How does a binder cover a site that mixes oily side chains with charges and bare backbone? The target, a bacterial DUF4160 domain-containing protein, presents a helical face where leucines and an isoleucine lie among arginines and a glutamate, beside a loop that offers hydrogen-bond partners. The binder is a nanobody. Every structure and binding outcome here is computed rather than measured.

The target sequence is: MPEVCSFYGIKIVFYYRDHLPPHFHAIYGDDEATILIDDLALDDGWLPRRALRLVLEWAAIHQPELAQVWELARAQEPLGRIDPLE

The starting nanobody, and first parent, is: DVQLVESGGGLVQAGGSLRLSCAASGFTDDEDASFWGRQAPGKGREWVSAINYSGSSTAYASSVKGRFTISRDNAKNTLYLQMNNLKPEDTALYYCARAGIIDTSRGLIILTHWGQGTQVTVSS

Backbone model:
Amino acid sequence: MPEVCSFYGIKIVFYYRDHLPPHFHAIYGDDEATILIDDLALDDGWLPRRALRLVLEWAAIHQPELAQVWELARAQEPLGRIDPLE
Amino acid sequence: DVQLVESGGGLVQAGGSLRLSCAASGFTDDEDASFWGRQAPGKGREWVSAINYSGSSTAYASSVKGRFTISRDNAKNTLYLQMNNLKPEDTALYYCARAGIIDTSRGLIILTHWGQGTQVTVSS
């Protein structure tokens, strides 16, 4: 499963040919959350408050890239990388 | 309860400037991310610009970089978009959104609220 970004111990991952609606996975240690791209809603799972806040701040800045990577993952094309949270 | 209200739209000549505002009310979470989007008639929604809560990180769509500036005033719970050197292709309904973390009985969630939008029309 391709990782497109990591920061502060958080990994951002897409699965190829995943189910709608468009989403990404954020992994922090043993915790994982599924986050919808269009409205940044937490769809499934959970993360600790600090990790979730970092993901939210990052995702808002990179929303267009997340949407693009989703389409690439649906098409089983190379995903590339997204810049990490500073 | 929770509202986002955009203002500052209007009709302007190409090359002109407008400043949009987005007043937020009813929010209980002050640590959020905010962004502007736009939708031209018959087109899909386009992400325009985003800013984190502190204002330390901003991002812009390539079509507006160098012309638009996003900012926020956390004391007034207001988001701004300064639009300079406007072009006819900037004509759209502009809306703001605010994503925040909500503490529920089942844990934390992310919830995003959307405004109704304000029309910007740029004539040539």

Numbering runs sequentially along each chain, not by an antibody scheme. Each variant is compared with its parent, the best design so far.

Does N52I leave binding intact?

No, it is predicted to impair binding severely. In the parent, N52 of CDR2 rests against target E57, whereas the variant cannot be placed reliably. Losing a polar group beside a charge may be costly in this background.

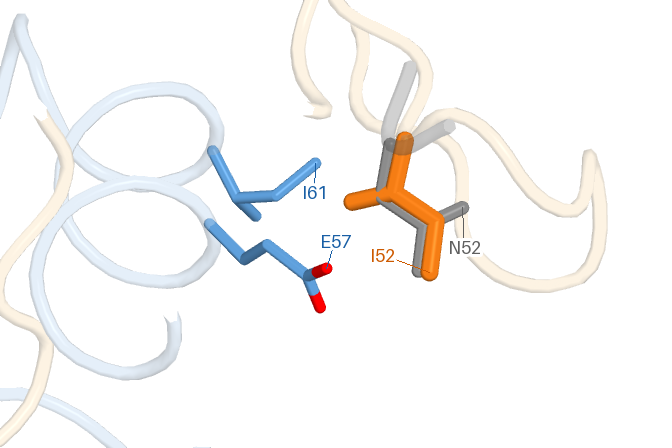
N52I laid onto the parent's pose near target E57 and I61, with the old side chain gray, the new one orange and target residues blue. The close-ups each come from a single predicted structure, whose polar contacts are dashed; the text goes by what most predictions agree on, which may be fewer bonds.

How does T58Y change affinity for the target?

It is predicted to raise it, and this variant becomes the parent. Either residue at this CDR2 position only grazes target I61, so the benefit may be indirect. Binder D29 gains a salt bridge to target R49, while binder W47 and A50 settle against target I61 and A60, respectively.

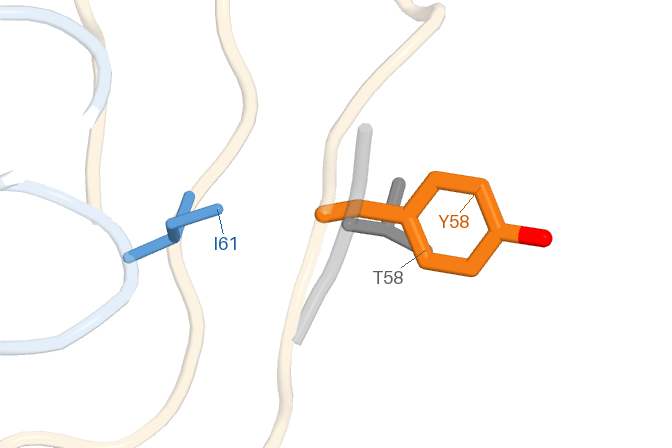
T58Y beside target I61.

Should I expect F35N to leave binding intact, or change it?

Expect a large change for the worse. F35 of CDR1 merely brushes target Q63, yet asparagine leaves no dependable pose. The ring may support the nanobody's own binding face in a way a small amide cannot.

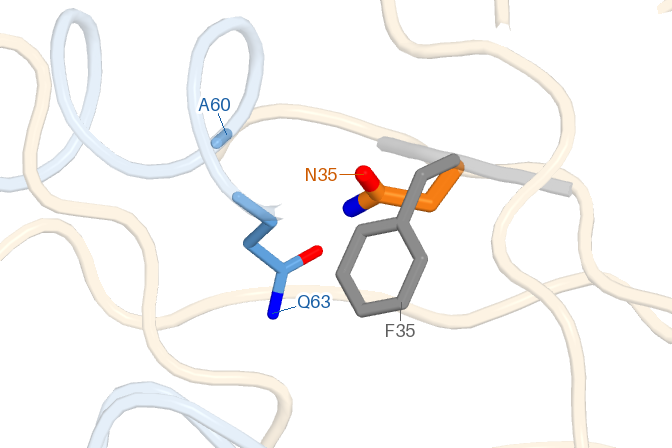
F35N laid onto the parent's pose near target A60 and Q63.

Could you let me know whether F35Y/I101W tends to improve or spoil binding?

It is predicted to spoil it badly. The parent's I101, in CDR3, lies against target L52 and R53, with binder F35 near target Q63. The variant's placement is uncertain. The added hydroxyl or the bulky indole could crowd the interface, but their effects cannot be separated.

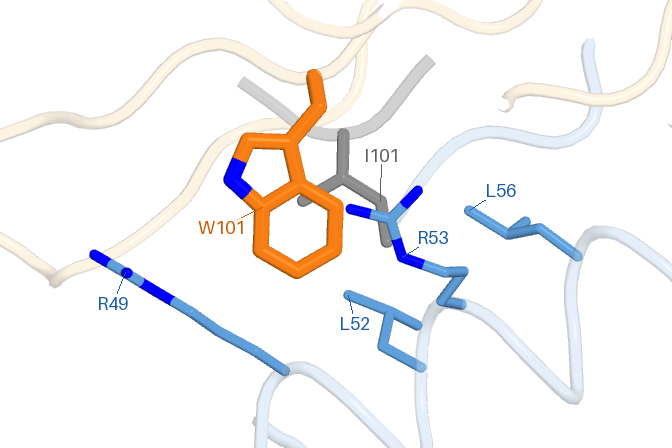
I101W among target R49, L52, R53 and L56.

Plainly, does N52M/T112S help or harm binding?

It harms predicted binding greatly, and no convincing complex forms. In the parent, N52 meets target E57, and T112 of CDR3 hydrogen-bonds to the backbone of target D39. Serine keeps a hydroxyl, while methionine gives up the amide, but neither can be blamed alone.

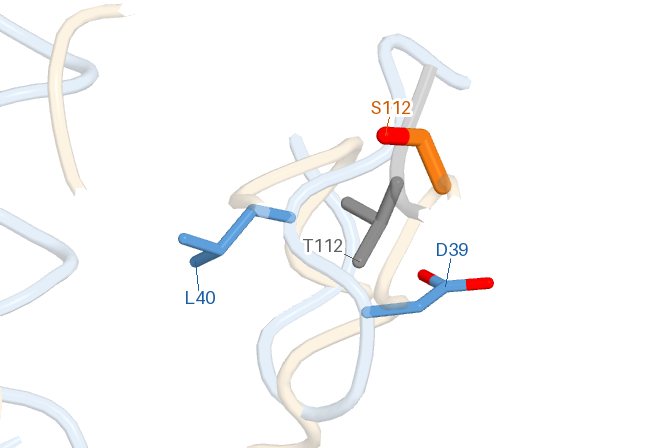
T112S laid onto the parent's pose near target D39 and L40.

How does binding shift, if at all, with A99R/T112L?

Modelled binding shifts sharply downward. In CDR3, A99 touches target L56, whereas arginine reaches target L40 and bonds to the backbone of target D39. L112 loses threonine's bond to that backbone, and binder W114 also leaves target D39. The replacement bond may not repay these losses and the cost of putting a charge among leucines.

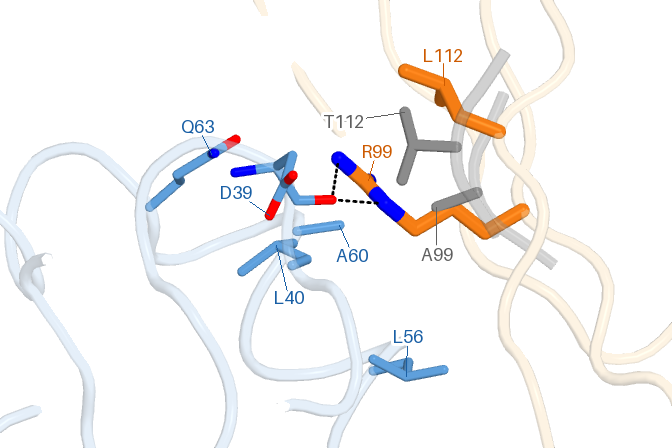
A99R/T112L near target D39, L40 and L56.

Does L108A leave binding intact?

Yes, predicted binding is essentially untouched, and the parent stays. Shortening this CDR3 residue keeps contact with target R49 but gives up target L52. Binder I101 and I110 pick up target L56, which may compensate.

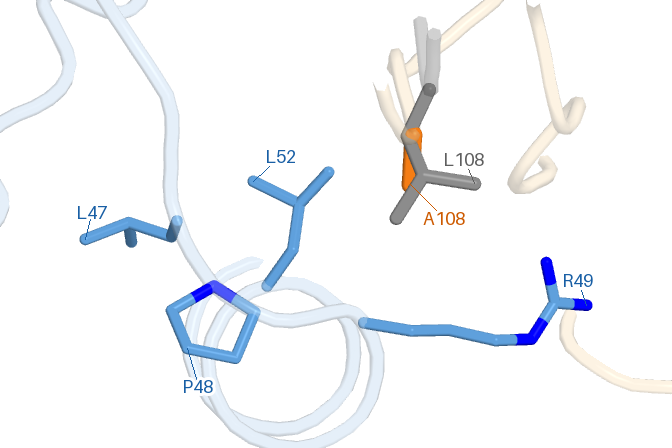
L108A near target R49 and L52.

How does Y58M/L108W change affinity?

It is predicted to lower it. W108 keeps target R49 and exchanges target L52 for target W46, while M58 loses tyrosine's faint touch on target I61. The contacts that binder W47 and A50 gained with T58Y also disappear, which suggests, without proving, that removing the tyrosine contributes.

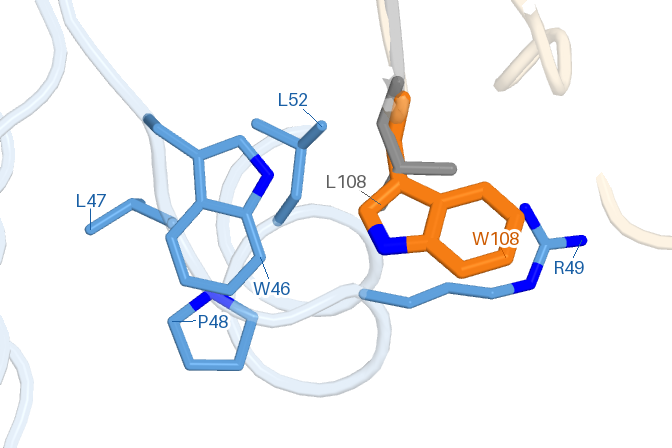
L108W near target W46, R49 and L52.

Should I expect D32V/I110S to leave binding intact, or change it?

Expect a large change for the better, and both mutations pass into the parent. D32 of CDR1 has no stable partner, but valine nestles against target R53, L56 and E57. In CDR3, I110 lies against target L40, A41, L42 and L52, whereas serine hydrogen-bonds to the backbone of target L40 and L42. Binder D30 takes over the salt bridges to target R49 and R53 from binder D29 and E31. The pair plausibly matches a nonpolar group to the helix and a polar one to the loop, though the credit cannot be divided.

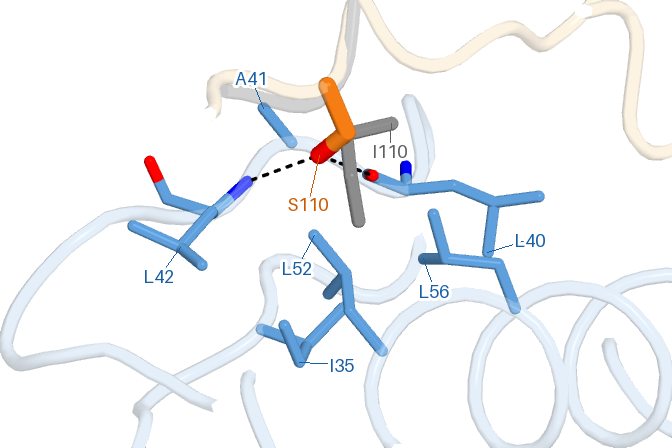
I110S near target L40, A41, L42 and L52.

Does S110R tend to improve or spoil binding?

It spoils computed binding severely. Arginine forfeits the backbone bonds to target L40 and L42 and finds no lasting partner, while framework W47 loses its hold on target A60, I61 and Q63. A long, charged side chain seems a poor fit beside this loop.

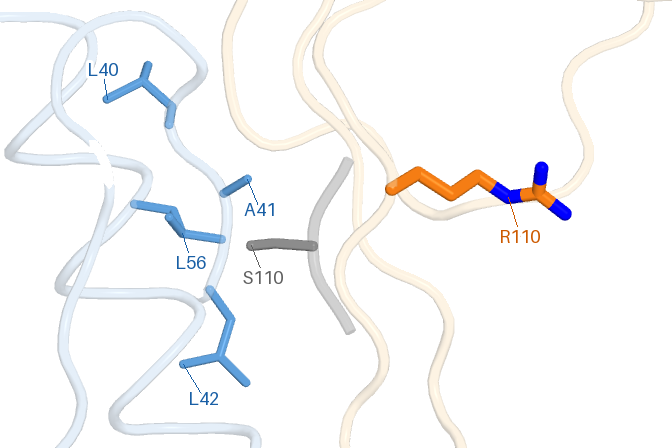
S110R near target L40, A41, L42 and L56.

Does V32W/D103Y help or harm?

It harms predicted binding greatly. W32 keeps valine's partners and adds target L40, while Y103 in CDR3 replaces a salt bridge to target R49 with simple packing. Binder D30 loses its salt bridges too, and binder S110 its bond to target L42. The added bulk apparently cannot make up for the lost polar interactions.

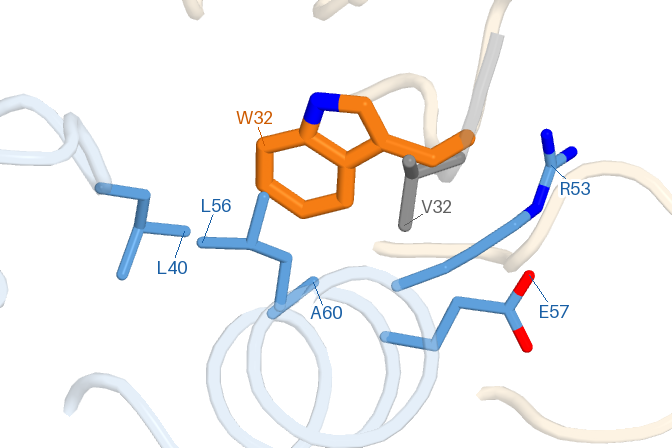
V32W among target L40, R53, L56 and E57.

Can you tell me how binding shifts, if at all, with D103Q?

Predicted binding hardly shifts, so the parent is kept. Glutamine only skims target R49, where aspartate forms a salt bridge. That bridge alone appears dispensable, perhaps because binder D30 pairs with the same arginine.

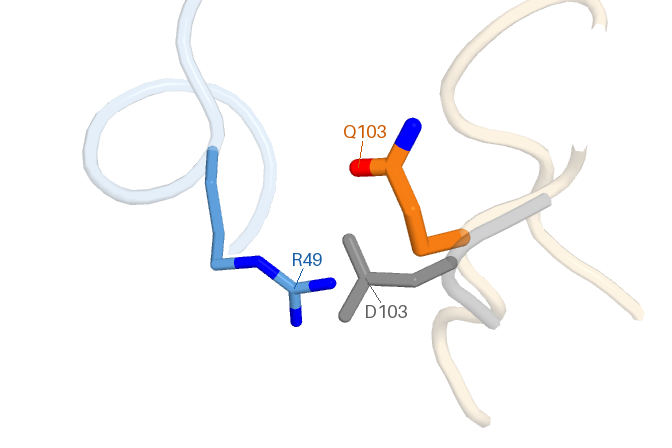
D103Q beside target R49.

Does F35D/A99R leave binding intact?

No, modelled binding is badly impaired, with no trustworthy pose. The parent's F35 and A99 lightly touch target Q63 and L40, respectively. Both mutations put charge in place of nonpolar groups, and stripping water from those charges may be too expensive.

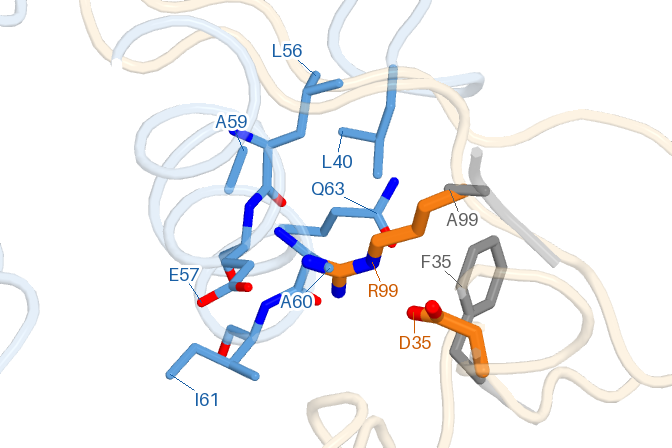
F35D/A99R laid onto the parent's pose near target L40, L56, A60 and Q63.

How does I101D/S110L change affinity?

It is predicted to lower it steeply, and the nanobody moves on the target. D101 abandons isoleucine's contacts with target L52, R53 and L56. L110 touches target L56 but has no hydroxyl for the loop backbone, and binder D30 loses its salt bridges. Each mutation plausibly mismatches the surface it faces.

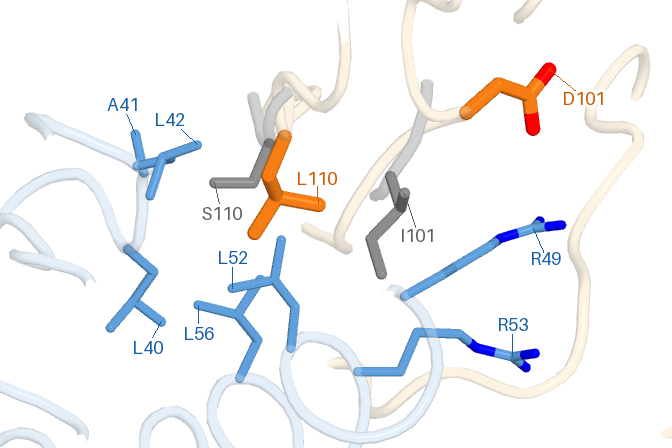
I101D/S110L near target L40, L42, L52, R53 and L56.

Should I expect A50G/G100A to change binding?

No, expect it to stay about the same, and neither mutation is carried forward. A50 of CDR2 sits against target I61, while glycine only grazes target A60 and I61. Position 100 in CDR3 makes no persistent contact either way. Binder S110 gains target L56, possibly offsetting the small loss.

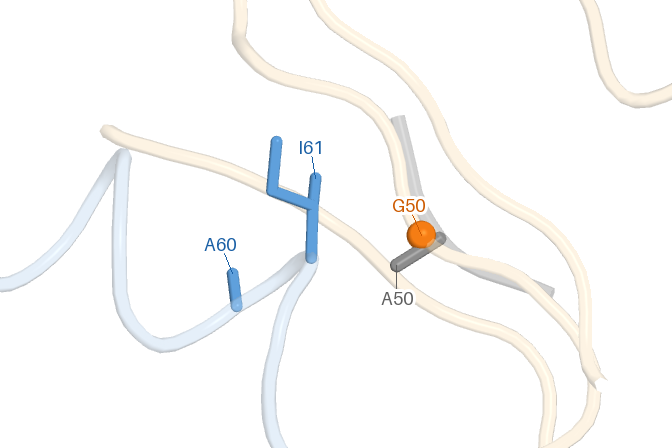
A50G beside target A60 and I61.

Would you say S110G/T112A tends to improve or spoil binding?

It tends to spoil predicted binding. Both hydroxyls go, along with their bonds to the backbone of target D39, L40 and L42. G110 bonds to target L42 through its own backbone, which may soften the loss, while A112 scarcely reaches the loop.

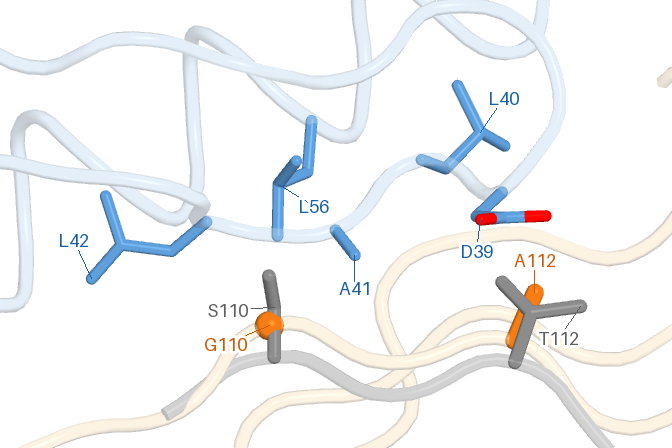
S110G/T112A near target D39, L40 and L42.

Plainly, does N52I/A99L help or harm binding?

It helps predicted binding, and this variant becomes the parent. L99 fits against target L40 and L56, where alanine just brushes the former. I52 keeps target E57 and adds target I61, although binder W47 loses its hydrogen bonds to target A60 and Q63. Fuller nonpolar packing probably outweighs that loss. N52I alone fares very poorly in the starting design, so its effect may depend on A99L or on the other inherited mutations.

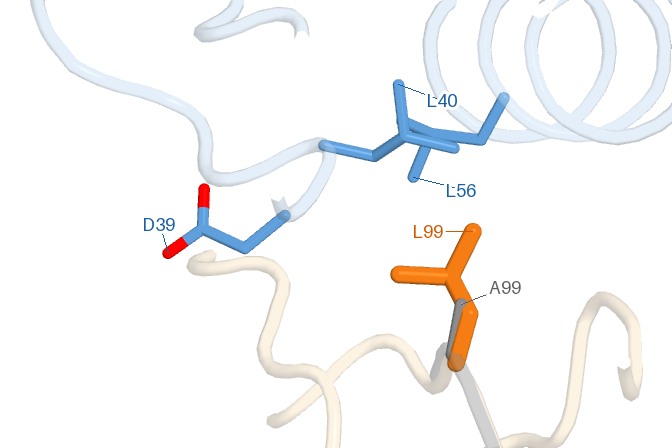
A99L near target D39, L40 and L56.

Which design ranks best overall?

The one carrying D32V/N52I/T58Y/A99L/I110S, which has a confidently modelled interface and is predicted to bind far better than the start.

Its sequence is: DVQLVESGGGLVQAGGSLRLSCAASGFTDDEVASFWGRQAPGKGREWVSAIIYSGSSYAYASSVKGRFTISRDNAKNTLYLQMNNLKPEDTALYYCARLGIIDTSRGLISLTHWGQGTQVTVSS

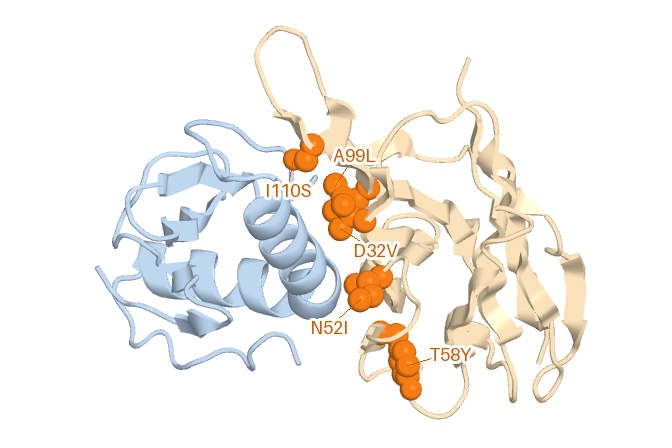
The whole final complex, with the target pale blue, the binder pale orange and side chains that differ from the start as orange spheres.

What does this target want from a binder?

The predictions favor medium-sized aliphatic side chains at binder positions 32, 99 and 101, covering target L40, L52 and L56 and the neighboring R53 and E57. In that setting, binder I52 extends the patch to target I61. Along the target loop they favor small hydroxyl residues, binder S110 and T112, bonded to the backbone. They also favor keeping binder F35, which finally rests on target L40 and A60, and binder Y58, whose benefit seems indirect. Binder D30 pairs with target R49 and R53, while binder positions 103 and 108 tolerate glutamine and alanine, respectively.

The predictions disfavor asparagine at binder position 35 and arginine at 110. On the weaker evidence of paired mutations, they also argue against charge at 35, 99 or 101, tryptophan at 32, 101 or 108, and removing the hydroxyls that hold the loop.